The patch of target at issue here mixes three kinds of chemistry in a small space. An exposed tryptophan and a few aliphatic side chains want greasy, well-shaped partners. Around them sit several acids, which repel negative charge and reward a hydrogen bond or a positive charge. Beside both runs a flexible loop with a histidine, a glycine and a lysine. A binder has to cover the greasy part without burying the acids unpaired.

The target is a bacterial DUF4926 domain-containing protein, and the binder is a nanobody, a single antibody domain that makes contact through three loops: CDR1, CDR2 and CDR3. Every structure and every outcome below comes from computation; nothing here was measured in a lab.

Target sequence: MSYPKVYADFHNADLKGRLRLNCVGTMEDLSRLHIKLSDGQPLTLYSEELEVDGVVQYSDEESLWVALIDWDAIREVEEAVTYLHA

Starting nanobody sequence: QVQLVESGGGSVQAGGSLRLSCAASGSISDFLAMAWFRQAPGKGREGVAVIGWTTKYADAVKGRFTISQDNAKNTLYLQMNSLKPEDTAMYYCAASKTPLGSILKILRLLIDYWGQGTQVTVSS

The predicted pose of the binder on its target:
């Protein structure tokens, strides 16, 4: 099973290493997928060639939603468009 | 707004040692991790060591290289012992606003600031 994929800027982390879910691309994906963020919600966060699974939390410190991720679980993915034979 | 300046590179015979330094200045309080990368001629830039929430080394340098920082975290070091000709490369200081996990192959994509590099040449 896979989680909904939502854009996040992997450079946009708070001091606890959680990805801030406040980018325009994030809001566009949430709207397109009809997702309302809630504590404990699993998502797959992606940016360009990188993906990681994360858990949504509300950051009281910054009054915004973040995703808790495992920085050791980040995976590199390629756009699967033309590589059907290898 | 952030500058990273490497020093300590040079030429050495195989088996020798060098100590690289990286002076960080500017808005450095946001760094959660720093790292050393290297690039040999004709090859990609690869992670060598990272220090932050955890410390990790590339397999090729484990036991020979040690990454460290001063208490103010404005100077990063790489102690390189038992140097081999394959260690010949331009060495870069790097810093990130993220923790930079231990998966060295992807860390380059998470770097926010790079130094200019310092050359290390190891002759046999």

Residues are numbered sequentially along each chain, not by an antibody scheme. In the starting model, the long CDR3 does most of the work. The binder's I106, L109 and L110 cover the target's L50, with I106 also reaching I74 and E76, and L110 reaching F10 and W71. T98 and P99 lie against W71. S102 hydrogen-bonds to D72 through both backbone and side chain, and D112 hydrogen-bonds to H11. From the other loops, L32 (CDR1) touches L15, and W53 (CDR2) touches K16 and G17. Each step below is judged against the best design so far, called the parent.

Would a variant with T98V and G101P be predicted to engage the target better than the starting design? Both swaps are in CDR3. T98 rests on the target's H11 and W71, while G101 only grazes W71 and D72. Yes, the variant is predicted to bind better, and V98 and P101 carry forward into the parent. The listed contacts stay the same at both positions. Valine is less polar than threonine, which may suit the face of W71, but the two swaps came together and neither can be given the credit.

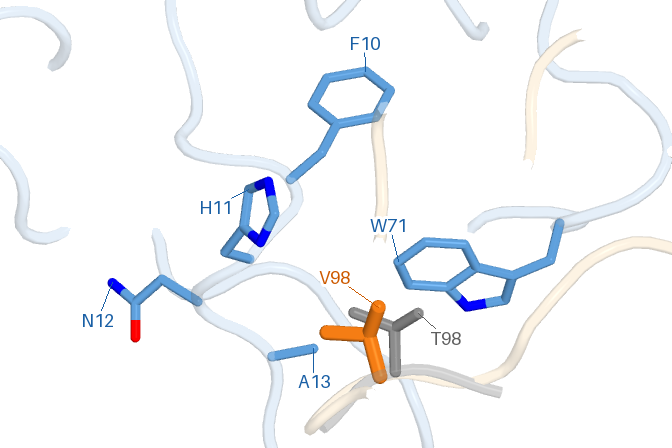
T98V, with the old side chain in gray, the new one in orange and the target's F10, H11, N12, A13 and W71 in blue. Here and below, any dashes link polar atoms that lie close in one sampled model; the text goes by what most predictions agree on, which may be fewer bonds.

Is the P99W variant predicted to bind the target more strongly? P99, in CDR3, sits against the target's G17 and W71. No, it is predicted to bind far more weakly, and the parent stands. The model doesn't settle on a placement for the variant, so there are no new contacts to compare. Tryptophan is much larger than proline, and the likely problem is a lack of room for it here.

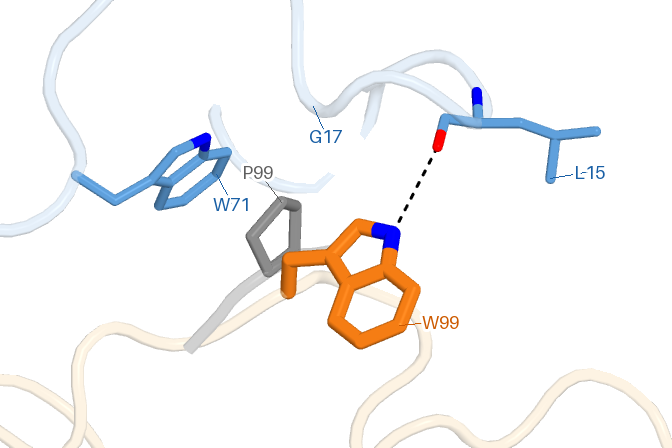
P99W beside the target's L15, G17 and W71.

Does pairing I103G with I111V make the predicted association less stable? I103 lies against the target's D72, and I111 grazes H11. Yes, the complex is predicted to be much less stable, so the parent is unchanged. G103 has no lasting contact with the target, V111 still only grazes H11, and the neighboring L109 loses its contact with E49. Glycine has no side chain to offer and makes a loop more flexible, which may contribute, though the pair can't be separated.

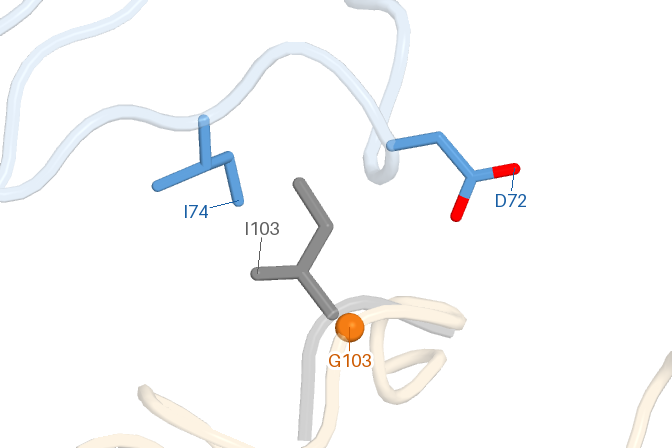
I103G near the target's D72 and I74.

Does the pair I106T and I111Y reduce predicted binding? I106 fills a central spot in CDR3 against the target's L50, I74 and E76, and I111 again only grazes H11. Yes, predicted binding drops sharply, and both swaps are dropped. No dependable placement emerges for the variant. Threonine is smaller and more polar than isoleucine, a poor trade next to L50 and I74, but I111Y may share the blame.

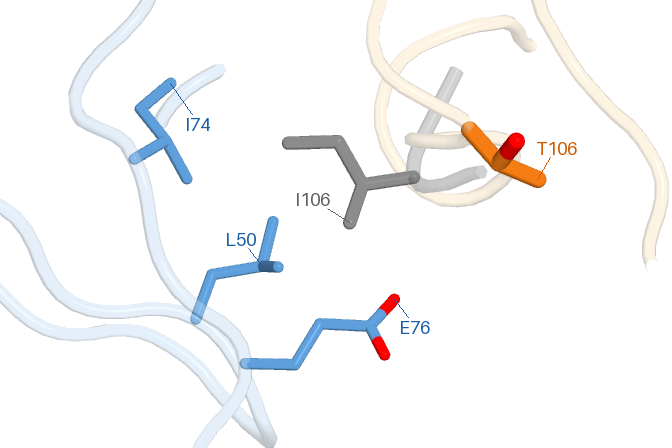
I106T near the target's L50, I74 and E76.

Does the I106V variant gain or lose predicted affinity compared with the parent? This is a gentler change at the same position, trimming isoleucine's contact with L50, I74 and E76 by a single carbon. It is predicted to lose affinity, so I106 stays. V106 still touches L50 and E76 but no longer reaches I74. W53 also lets go of G17, and I103 of D72. A new salt bridge between the binder's K56 and the target's D72 doesn't make up the difference. The shorter side chain probably fills the greasy spot less well.

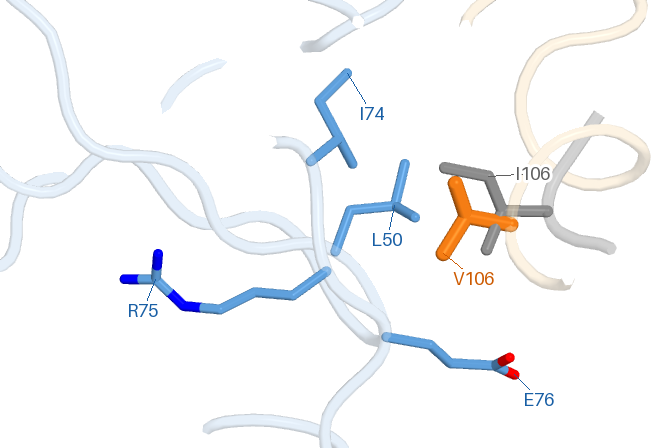
I106V near the target's L50, I74, R75 and E76.

Would S102P be expected to hurt the binder's grip? S102 is the CDR3 residue that hydrogen-bonds to the target's D72 through both its backbone and its side chain. Yes, it is predicted to weaken binding, and the parent keeps its serine. P102 still touches D72, but both hydrogen bonds are gone, along with I103's contact with D72 and D112's hydrogen bond to H11. Proline has no polar side chain to satisfy an acid, which is the likely reason.

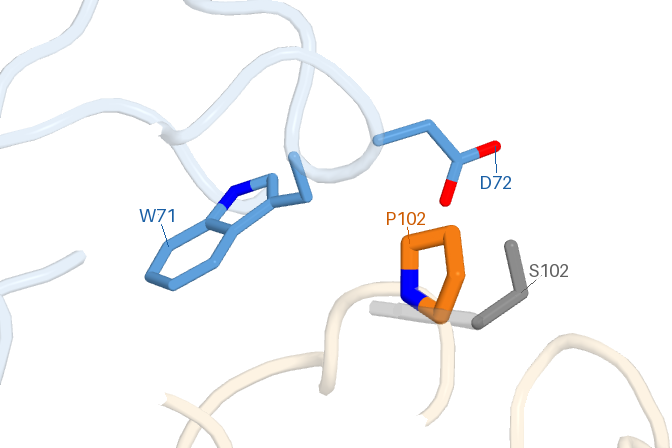
S102P beside the target's W71 and D72.

Would a variant with T54N and L109Y be predicted to win out over the parent? T54, in CDR2, has no lasting contact with the target. L109, in CDR3, touches E49 and L50, and its backbone hydrogen-bonds to H11. Yes, the variant is predicted to bind better, and N54 and Y109 join the parent. Y109 keeps all of L109's contacts, adds one with E76 and hydrogen-bonds to that acid. N54 still touches nothing steadily, while I103 loosens from D72. Tyrosine pairs a greasy ring with a polar hydroxyl, which plausibly suits a spot between a leucine and two acids, though T54N came along with it.

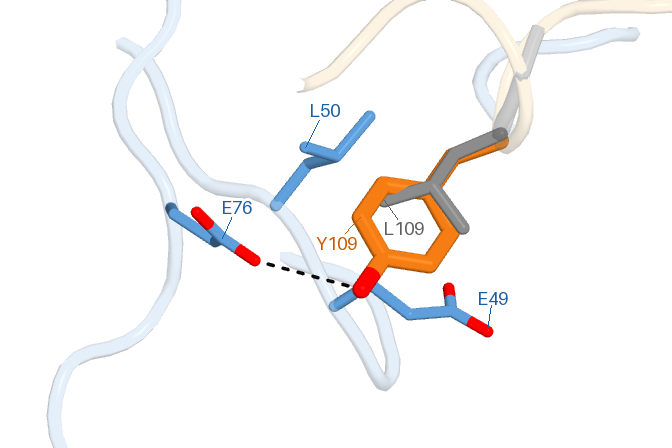
L109Y among the target's E49, L50 and E76.

Is the variant with P101T and L110D predicted to bind the target more strongly? P101 grazes W71 and D72, while L110 is buried against F10, L50 and W71. No, it is predicted to bind far more weakly, and the parent holds. The model gives no reliable placement for either new residue. A charged aspartate is a poor replacement for leucine among greasy neighbors, and that is the likelier trouble, though P101T isn't cleared.

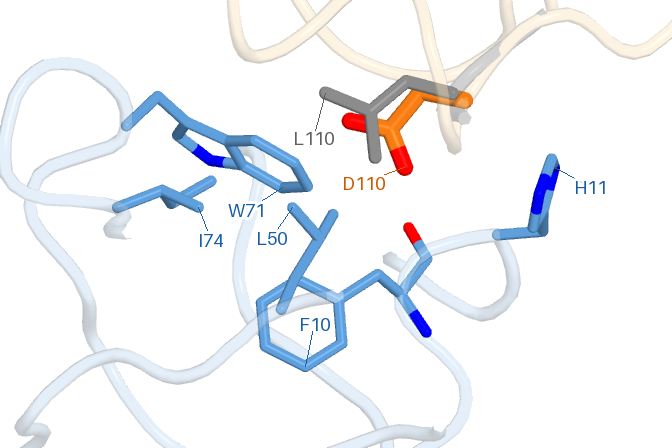
L110D laid onto the earlier design's pose, near the target's F10, H11, L50, W71 and I74.

Do P99G and I106L together make the predicted association less stable? P99 rests on G17 and W71, and I106 on L50, I74 and E76. Yes, much less stable by prediction, so neither is kept. Again the model can't place the variant with confidence. Glycine gives up proline's side chain and its stiffness, while leucine is as greasy as isoleucine but differently branched. Which of these matters more can't be told from the pair.

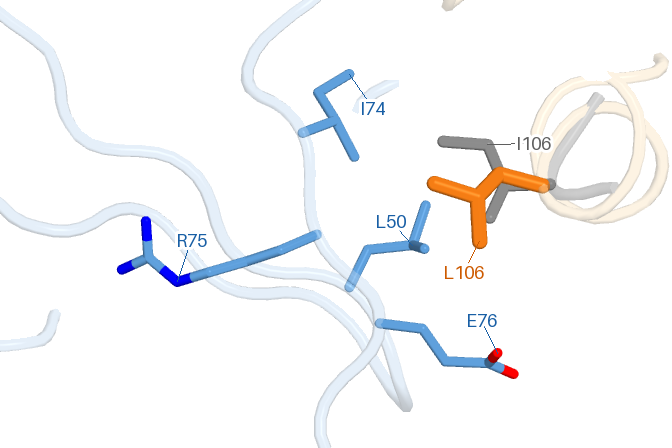
I106L near the target's L50, I74, R75 and E76.

Does combining L110M with D112E reduce predicted binding? L110 covers F10, L50 and W71, and D112 hydrogen-bonds to H11. Yes, by a large margin, and the parent stays put. The whole binder shifts on the target. M110 loses L50, and E112 touches H11 without the hydrogen bond. K56 gains a salt bridge with D72, and Y109 trades its contact with E76 for a hydrogen bond to E49. Both swaps keep the general character of the old residue, so the loss may come down to size and fit.

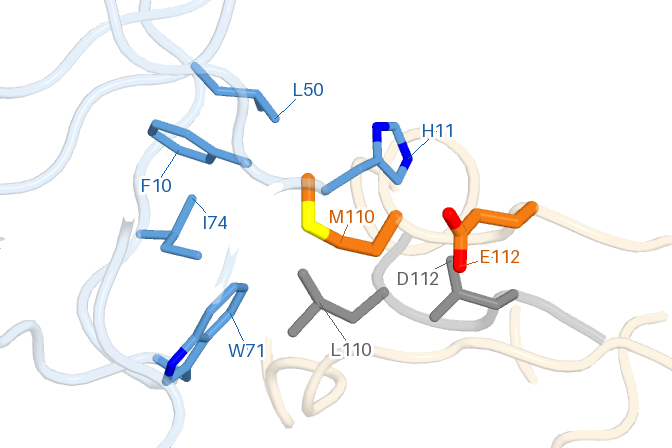
L110M and D112E near the target's F10, H11, L50, W71 and I74.

Does a variant with P99H and D112Y gain or lose predicted affinity? The old residues are the proline against G17 and W71 and the aspartate hydrogen-bonded to H11. It is predicted to lose affinity, and the parent is kept. H99 holds on to W71 but not G17, and Y112 touches H11 without a hydrogen bond. Y109's backbone bond to H11 goes too. There are gains, with P101 settling on W71 and D72 and R108 forming a salt bridge with E76, but they don't rescue the prediction. Lost polar pairing at H11 is a plausible cause.

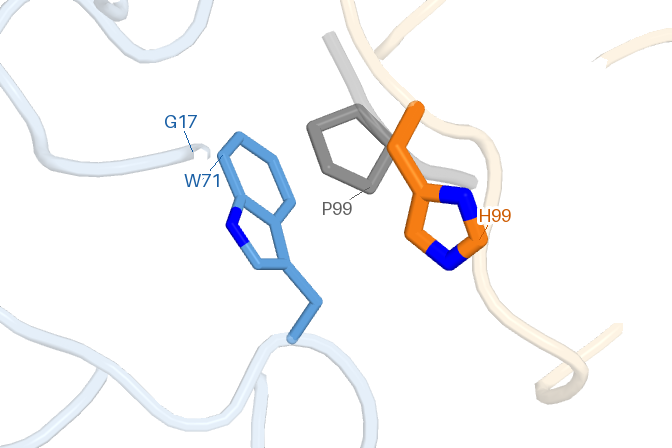
P99H beside the target's G17 and W71.

Would I106R be expected to weaken the binder's hold? On paper, a positive charge near E49 and E76 looks attractive, but it replaces an isoleucine that covers L50, I74 and E76. Yes, binding is predicted to weaken, so I106 remains. R106 does form salt bridges with both acids, and its backbone hydrogen-bonds to E76. In exchange, it gives up L50 and I74, S102 loses a hydrogen bond to D72, and Y109 loses its hydrogen bond to E76. The new charge pairs apparently don't repay the lost greasy contact.

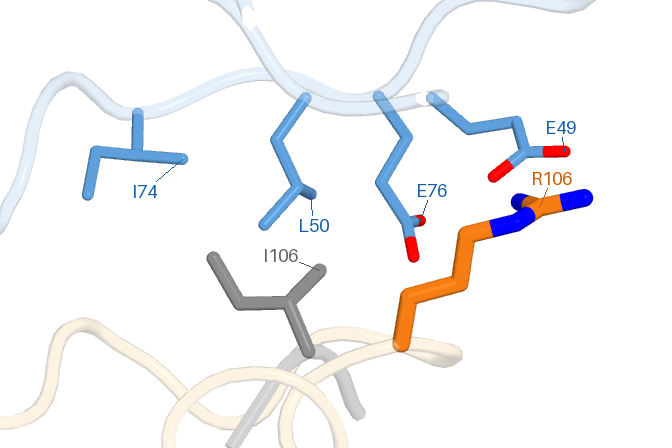
I106R among the target's E49, L50, I74 and E76.

Would a variant with L32P and Y109I be predicted to be preferred over the parent? L32, in CDR1, touches L15. Y109 touches E49, L50 and E76, hydrogen-bonds to E76, and bonds to H11 through its backbone. No, the parent is predicted to bind far better. P32 has no steady contact with the target, and I109 keeps only L50 and the backbone bond to H11. Isoleucine can't offer the acids a polar group, which probably counts against it, though the loss at L15 is mixed in.

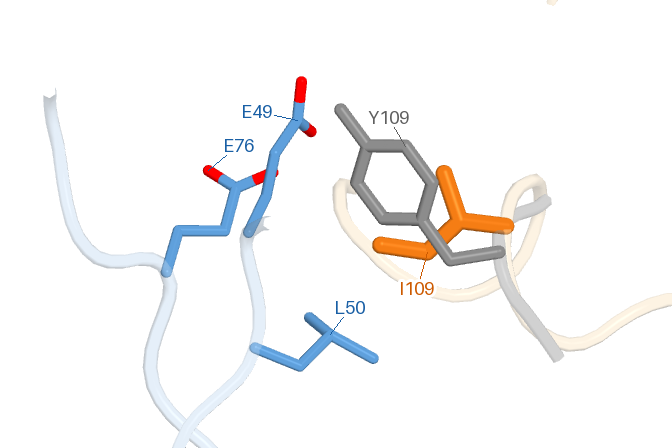
Y109I among the target's E49, L50 and E76.

Is the pair Y109M and L110S predicted to give stronger binding? These neighbors cover much of the site's center, Y109 on E49, L50 and E76 and L110 on F10, L50 and W71. No, binding is predicted to be far weaker, and both old residues stay. The model finds no trustworthy placement. Methionine lacks tyrosine's hydroxyl, and serine is too small and polar to replace leucine's greasy cover. Either could be at fault.

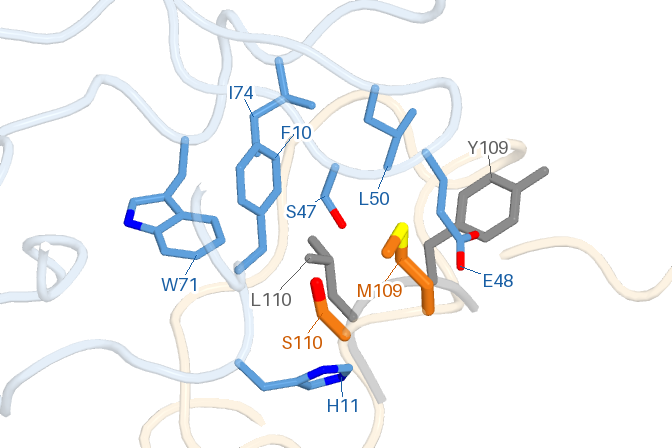
Y109M and L110S near the target's F10, H11, S47, E48, L50, W71 and I74.

Does I103N make the predicted association less stable? In the current parent, I103 only grazes D72 and I74. No, the association is predicted to become more stable, and N103 joins the parent. Yet N103 makes no steady contact with the target, so the contacts don't explain the gain. One possibility is that a polar side chain is simply more at ease than a greasy one where little is buried.

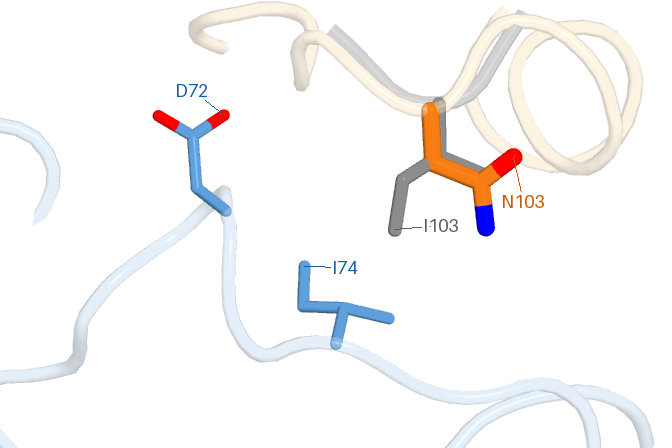
I103N near the target's D72 and I74.

Does P99Y reduce predicted binding? P99 still sits on G17 and W71. Yes, strongly, and the proline stays. Y99 keeps W71 but loses G17, and the CDR2 residue W53 lets go of K16. An aromatic ring next to W71 sounds appealing, but tyrosine's bulk seems to cost more than it brings.

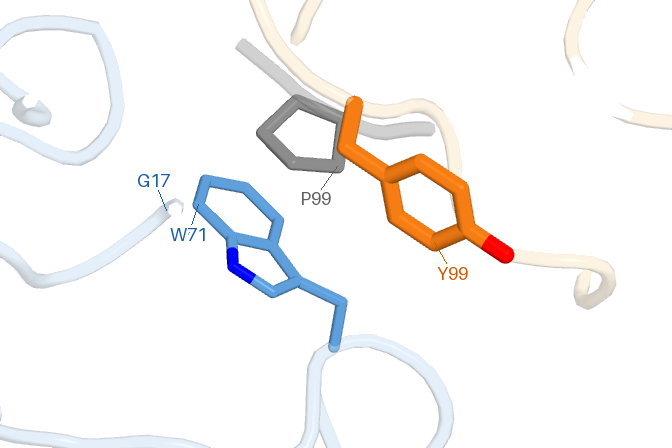
P99Y beside the target's G17 and W71.

What do V98L and R108S together do to predicted affinity? V98 touches H11 and W71, while R108 has no steady contact. The variant is predicted to lose a great deal of affinity, so the parent is unchanged. Oddly, L98 adds a contact with F10, as does L110. Elsewhere, W53 loses K16 and I106 loses E76. Leucine's extra size may disturb its surroundings, but R108S also removes a positive charge near an acidic patch, and the two can't be told apart.

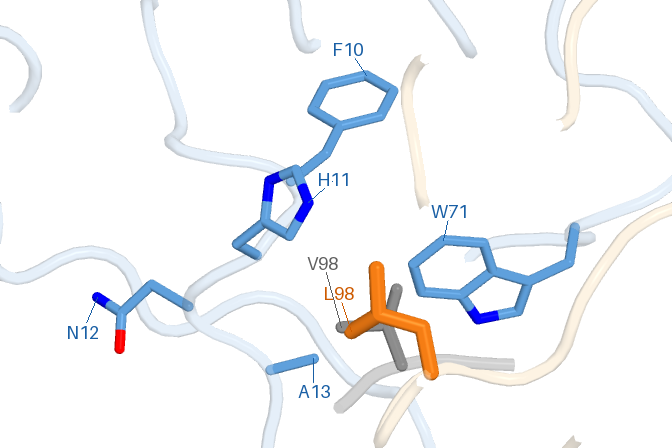
V98L near the target's F10, H11, N12, A13 and W71.

Would P99L and Y109D together be expected to hurt the grip? P99 holds G17 and W71, and Y109 spans E49, L50 and E76. Yes, binding is predicted to weaken greatly, and neither swap is kept. The model has no firm placement to offer. Aspartate would put a negative charge beside two target acids, a likely source of repulsion, with P99L as a possible second cause.

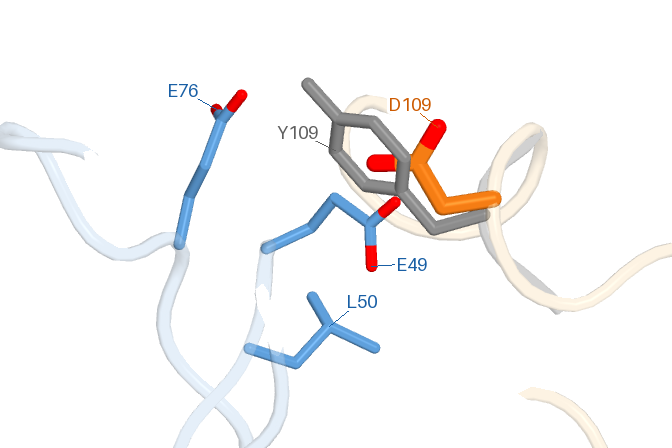
Y109D laid onto the earlier design's pose, near the target's E49, L50 and E76.

Would a variant with P101G and Y109L, both residues the starting design had, be predicted to beat the parent? P101 grazes W71 and D72, and Y109 makes its usual contacts with E49, L50, E76 and H11. No, the parent is predicted to bind better. G101 grazes the same two residues, while L109 keeps E49, L50 and the backbone bond to H11 but loses E76 entirely. L110 swaps L50 for F10. Losing tyrosine's hydrogen bond to E76 fits the result, though P101G may contribute.

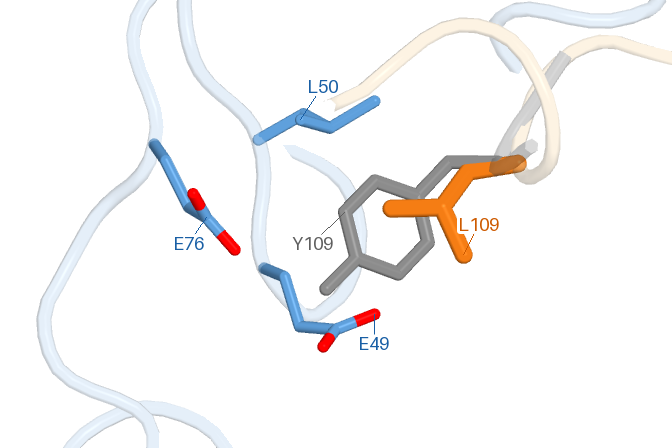
Y109L among the target's E49, L50 and E76.

The best design overall is therefore the parent that came out of I103N. It carries T54N, T98V, G101P, I103N and L109Y, and is predicted to bind far better than the start.

Final nanobody sequence: QVQLVESGGGSVQAGGSLRLSCAASGSISDFLAMAWFRQAPGKGREGVAVIGWNTKYADAVKGRFTISQDNAKNTLYLQMNSLKPEDTAMYYCAASKVPLPSNLKILRYLIDYWGQGTQVTVSS

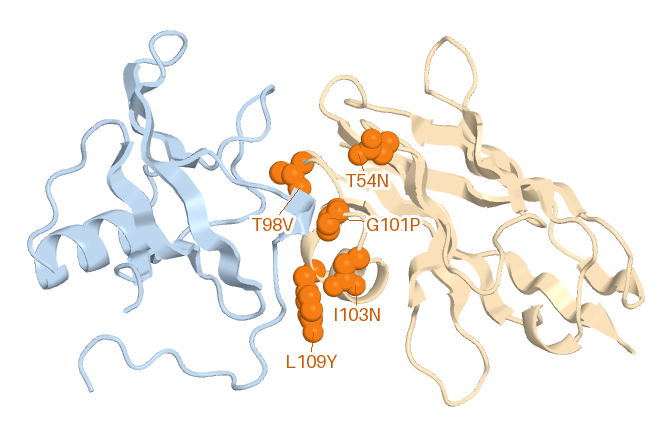
The whole final complex, with the target in pale blue, the binder in pale orange and the side chains that differ from the start as orange spheres.

What does this target want from a binder? The predictions favor a CDR3 that is greasy at its center and polar at chosen edges. Position 106 wants isoleucine against L50 and I74: valine and arginine each lose on their own, and threonine and leucine lose in pairs. Position 99 wants compact, stiff proline beside G17 and W71, since tryptophan and tyrosine fail alone and glycine, histidine and leucine fail in company. Position 102 wants serine, whose hydrogen bonds to D72 proline can't replace.

Position 109 seems to want tyrosine, greasy enough for L50 and polar enough for E76, though every test there was part of a pair. The same caution covers leucine at 110, aspartate at 112, and valine at 98 with proline at 101. Position 103 does better with asparagine than isoleucine, for reasons the contacts don't show. What to avoid is bulk at 99, lost greasy cover at 106 and, more tentatively, negative charge at 109 or 110. A new salt bridge is no guarantee either: several variants gain one and are still predicted to bind less well.